Student: The target is a HEAT repeat domain-containing protein from Nocardioides sp. KC13: MIATATELLGLLADESPESVRRIRHDTAPAEVWLEVLQRAPEHADTVALNKALPLTVLRVLAKSEDSRVRFAVVQKKRLSSDLLTQLATDPDEGIRLAVAEHRNTAQSTLRTLATDSWDRVRDAAERRLEDKSGS

The starting nanobody, numbered sequentially, is: QVQLQESGGGLVQAGGSLRLSCVASGRSISDDLMVWFRQAPGKERKFVAAIFEGALIYAESVKGRFTISRDNAKNTVHLQMNSLKPEDTAVYYCHSLNISLNEQYWGKGTQVTVSS

Tutor: All the structures and binding effects we discuss are computed, not measured.

Student: The first step is Ile99Asn, in the nanobody's CDR3. What happens?

Tutor: Predicted affinity falls. Ile99 rests against the target's Lys63 and Ser64, whereas the asparagine variant cannot be placed reliably. A polar amide probably replaces that nonpolar packing poorly.

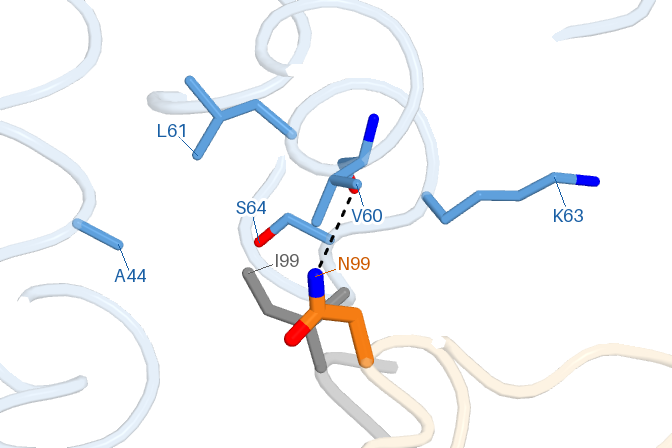
Ile99Asn near the target's Val60, Lys63 and Ser64, with the old side chain gray, the new one orange and target residues blue. Here and below, any dashes link polar atoms that lie close in one sampled model; some don't hold up in repeat predictions, and the text doesn't count them.

Student: What about Phe52Ile, in CDR2?

Tutor: Predicted affinity falls sharply. Phe52 lies against the target's Arg59 and Val60, and with isoleucine no dependable binding arrangement emerges. Being hydrophobic is apparently not enough here.

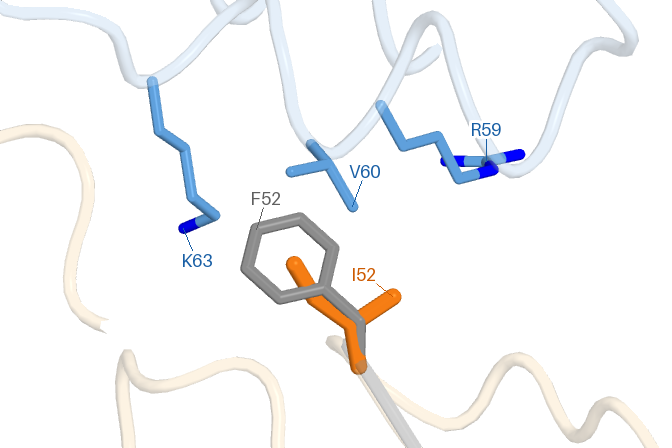
Phe52Ile beside the target's Arg59, Val60 and Lys63.

Student: And Phe52Gln?

Tutor: Again there is a large fall in predicted affinity, and the placement is uncertain. Both replacements remove the aromatic ring, suggesting that its broad, flat face suits the target's Arg59 and Val60.

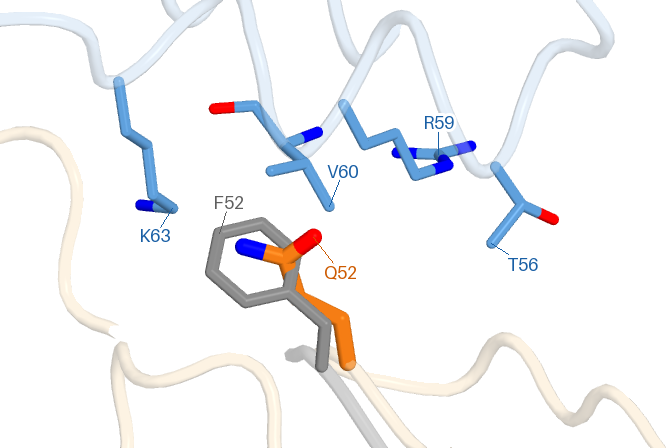
Phe52Gln with the target's Thr56, Arg59, Val60 and Lys63.

Student: How does His95Gln fare, in CDR3?

Tutor: Predicted affinity falls steeply. His95 sits against the target's Gln38, while the variant has no trustworthy model. A flexible, polar amide may supply that packing less well.

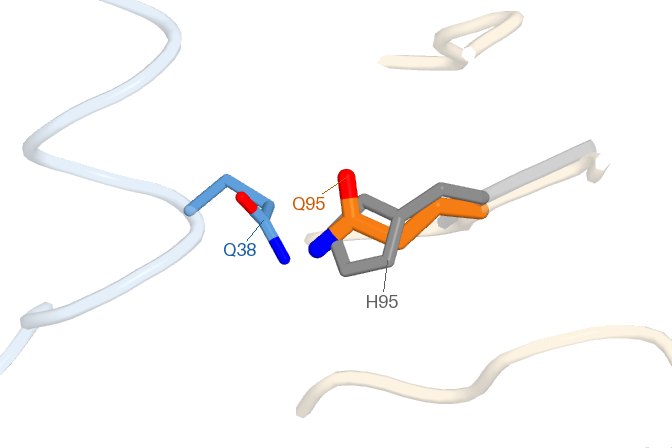
His95Gln next to the target's Gln38.

Student: What does Leu97Phe do, in the same loop?

Tutor: Predicted affinity rises, making this the current lead. Leu97 contacts the target's Leu37, and phenylalanine reaches both Leu37 and Gln38. The larger ring probably covers more of that helix.

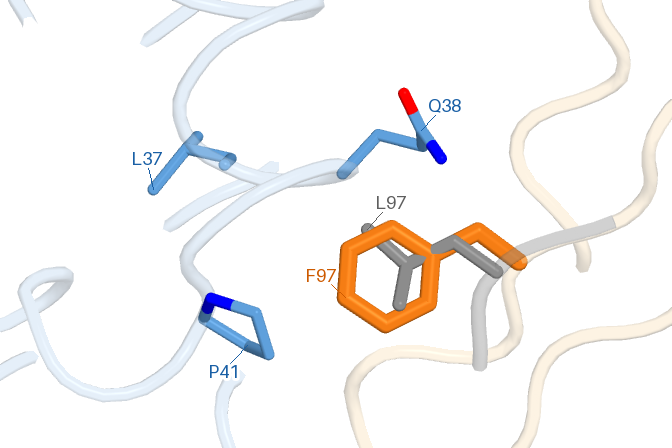
Leu97Phe near the target's Leu37, Gln38 and Pro41.

Student: Next come Ala59Tyr in CDR2 and Ser100Tyr in CDR3, together.

Tutor: Predicted affinity falls below the current lead's. Binder residue 59 only grazes the target's Glu31, before and after. Tyr100 leans on the target's Glu65 but lacks Ser100's backbone hydrogen bond with Lys63, while the binder's Phe37 gains contact with the target's Gln38. Neither substitution can be singled out.

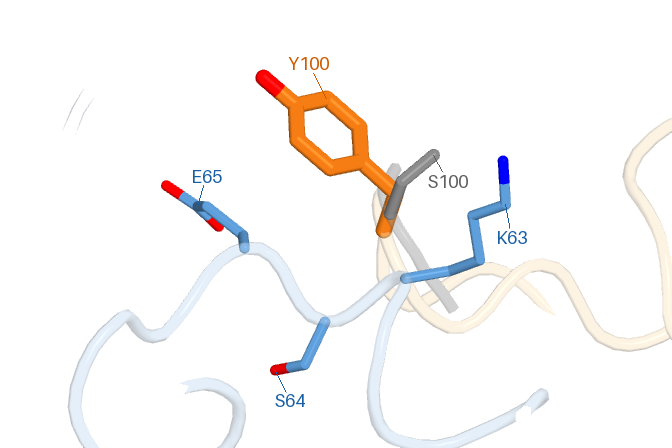
Ser100Tyr beside the target's Lys63, Ser64 and Glu65.

Student: What follows from Glu53Lys, in CDR2?

Tutor: A large fall in predicted affinity. Glu53 forms a salt bridge with the target's Lys63. Lysine puts a positive charge beside it instead, presumably turning attraction into repulsion.

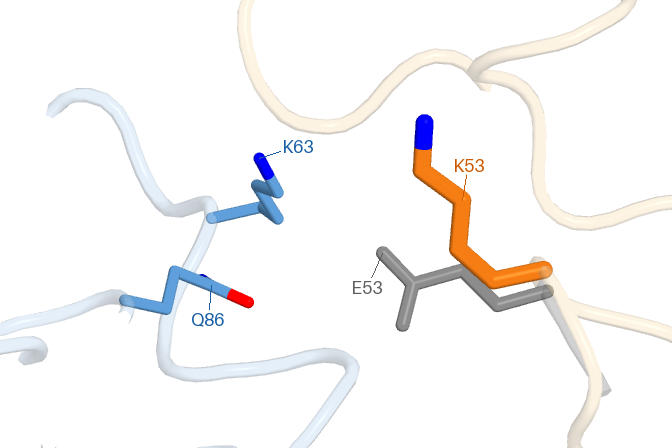
Glu53Lys with the target's Lys63 and Gln86.

Student: Suppose Tyr58His, in CDR2, is combined with Ile99Asn.

Tutor: Predicted affinity falls a long way. The binder's Tyr58 brushes the target's Glu31 and Ile99 meets Lys63 and Ser64, but the variant's position is unresolved. Ile99Asn is unfavorable alone in the starting design, so it probably contributes; the histidine's share is unknown.

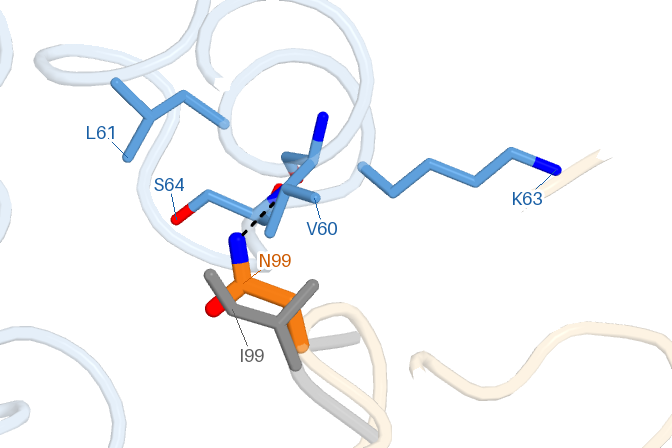
Ile99Asn near the target's Val60, Leu61, Lys63 and Ser64.

Student: And Ala50Asp with Tyr58Glu, both in CDR2?

Tutor: Predicted affinity falls heavily, with no reliable placement. Ala50 has no consistent target contact and Tyr58 hardly reaches the target's Glu31, so lost contacts explain little. The new negative charges might repel Glu31 or disturb the nanobody itself.

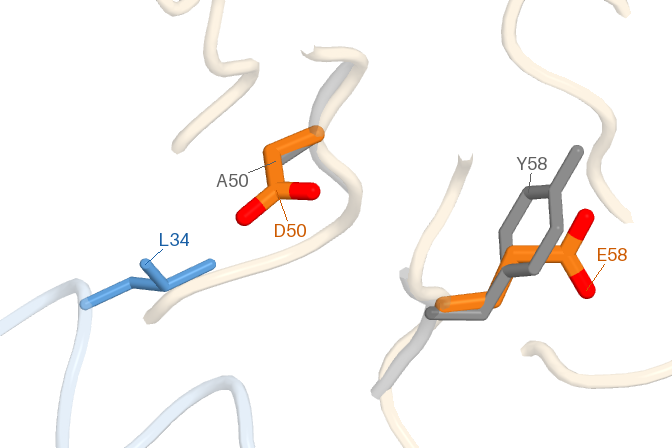
Ala50Asp and Tyr58Glu, overlaid on the earlier design's pose, with the target's Leu34.

Student: What about Ser100Ala alone?

Tutor: Predicted affinity is essentially unchanged, so the current lead stays. Ser100's backbone hydrogen bond with the target's Lys63 gives way to faint contact with Lys63 and Glu65. Neither that bond nor the hydroxyl seems essential.

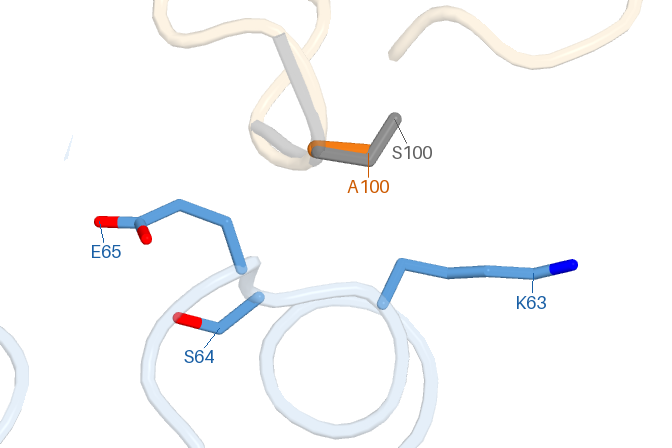
Ser100Ala beside the target's Lys63, Ser64 and Glu65.

Student: And Ser100Gly?

Tutor: Predicted affinity holds about level, and we keep serine. Glycine likewise loses the hydrogen bond and just skims the target's Lys63 and Glu65. Small residues appear interchangeable here.

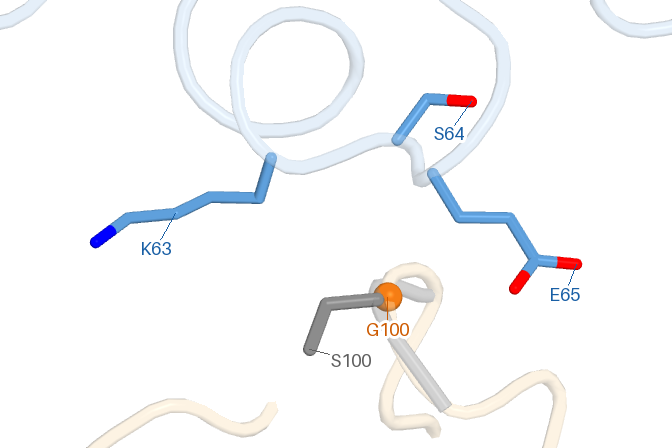
Ser100Gly beside the target's Lys63, Ser64 and Glu65.

Student: How does the step to Ala55Asp turn out, in CDR2?

Tutor: Predicted affinity rises, and Asp55 joins Phe97 in the current lead. Alanine touches the target's Thr56. Aspartate keeps that contact and also reaches Arg59, forming a salt bridge that likely explains the gain.

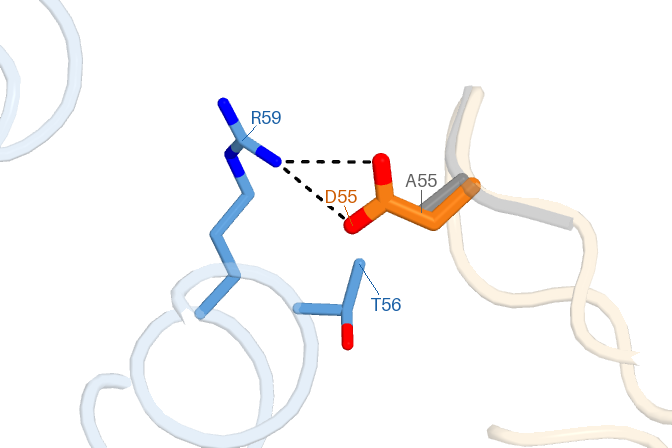
Ala55Asp with the target's Thr56 and Arg59.

Student: What if Glu53Arg and Ile99Phe come together?

Tutor: Predicted affinity falls markedly. Arg53 trades the salt bridge for a like charge near the target's Lys63. Phe99 retains isoleucine's contacts with the target's Val60, Lys63 and Ser64, adding Leu37 and a backbone hydrogen bond with Glu65. Given Glu53Lys, repulsion is the likelier cause, though phenylalanine's own effect is unknown.

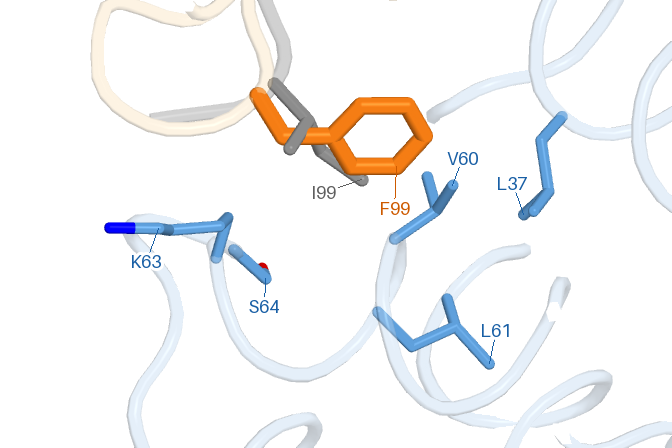
Ile99Phe among the target's Leu37, Val60, Leu61, Lys63 and Ser64.

Student: And Asn102Ile, in CDR3?

Tutor: Predicted affinity falls. Asparagine lightly touches the target's Pro41 and Glu65, while isoleucine settles against Pro41. The binder's Ile99 gains the target's Leu61, but Ile57 loses the target's Glu31, and Ser100 its backbone bond with Lys63. Those wider shifts may outweigh the new packing.

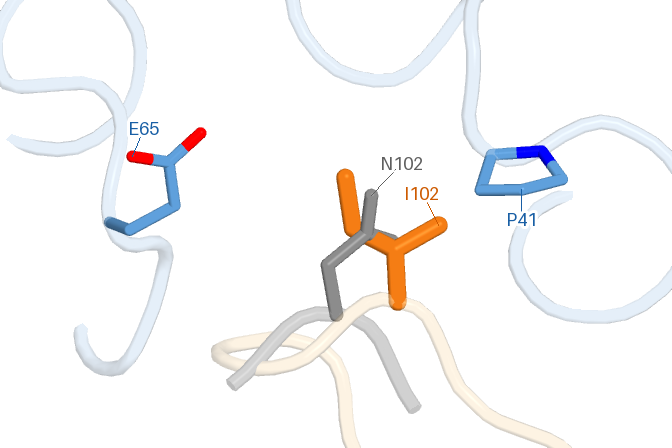
Asn102Ile near the target's Pro41 and Glu65.

Student: What comes of His95Leu with Ile99Leu?

Tutor: Predicted affinity rises, and both enter the current lead. Leu95 meets the target's Gln38, as histidine does. Leu99 keeps the target's Val60 and Lys63, gives up Ser64 and adds a backbone hydrogen bond with Glu65. The binder's Gln104 gains a hydrogen bond to Gln38, while Glu53 loses its salt bridge with Lys63. The leucines may fit more snugly, but their effects cannot be separated.

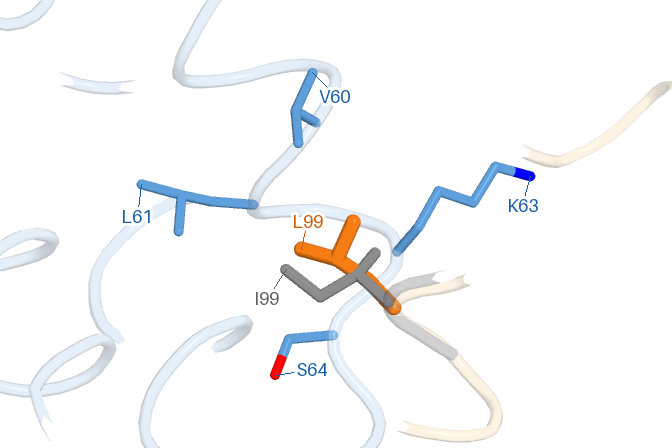
Ile99Leu near the target's Val60, Leu61, Lys63 and Ser64.

Student: And Phe97Ile with Ser100Asp?

Tutor: Predicted affinity falls substantially. Ile97 still touches the target's Gln38. Asp100 keeps the backbone-to-backbone bond with the target's Lys63 but loses serine's additional hydrogen bond to that backbone, and the binder's Leu99 loses contact with Lys63. Removing the ring, placing an acid near the target's Glu65, or both could be responsible.

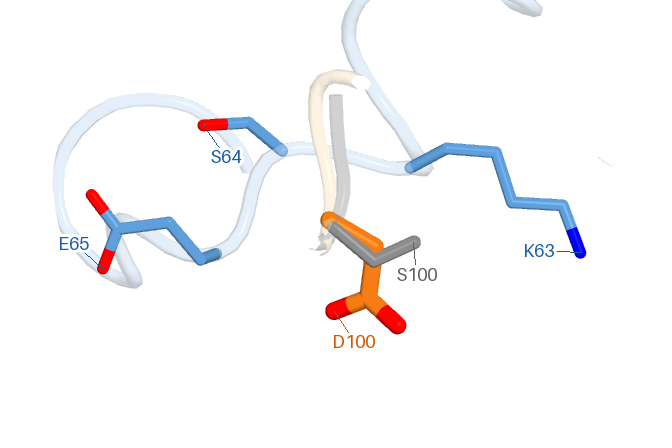
Ser100Asp beside the target's Lys63, Ser64 and Glu65.

Student: Which design is best overall?

Tutor: The one carrying Ala55Asp, His95Leu, Leu97Phe and Ile99Leu. Its predicted affinity is far above the starting design's, and its interface is modelled with confidence: QVQLQESGGGLVQAGGSLRLSCVASGRSISDDLMVWFRQAPGKERKFVAAIFEGDLIYAESVKGRFTISRDNAKNTVHLQMNSLKPEDTAVYYCLSFNLSLNEQYWGKGTQVTVSS

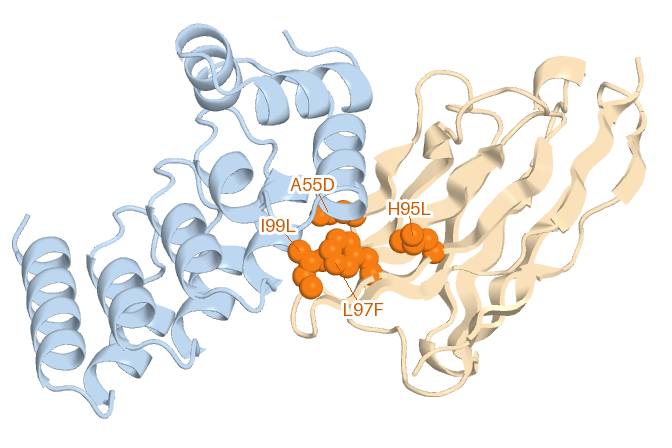
The final complex, with the target pale blue, the binder pale orange and side chains differing from the start as orange spheres.

Student: So what does this target want from a binder?

Tutor: The predictions favor nonpolar and aromatic cover for its helices. The binder's Leu33, Phe37, Phe47 and Ile57 cover the target's stretch from Ala30 to Gln38, though they are never varied here. Against the target's Gln38, the favored binder has Phe97, Leu95 and a hydrogen-bonding Gln104. Around the target's Arg59, Val60 and Lys63, it has a ring at 52, a hydrophobic residue such as leucine at 99, and aspartate at 55 to pair with Arg59. Small residues suffice at binder position 100.

The predictions disfavor replacing the binder's Phe52 with isoleucine or glutamine, polar amides at 95 or 99, and isoleucine at 102. They also argue against positive charge at binder position 53. The best design lacks the salt bridge there, so avoiding repulsion from the target's Lys63 seems to matter more than pairing with it.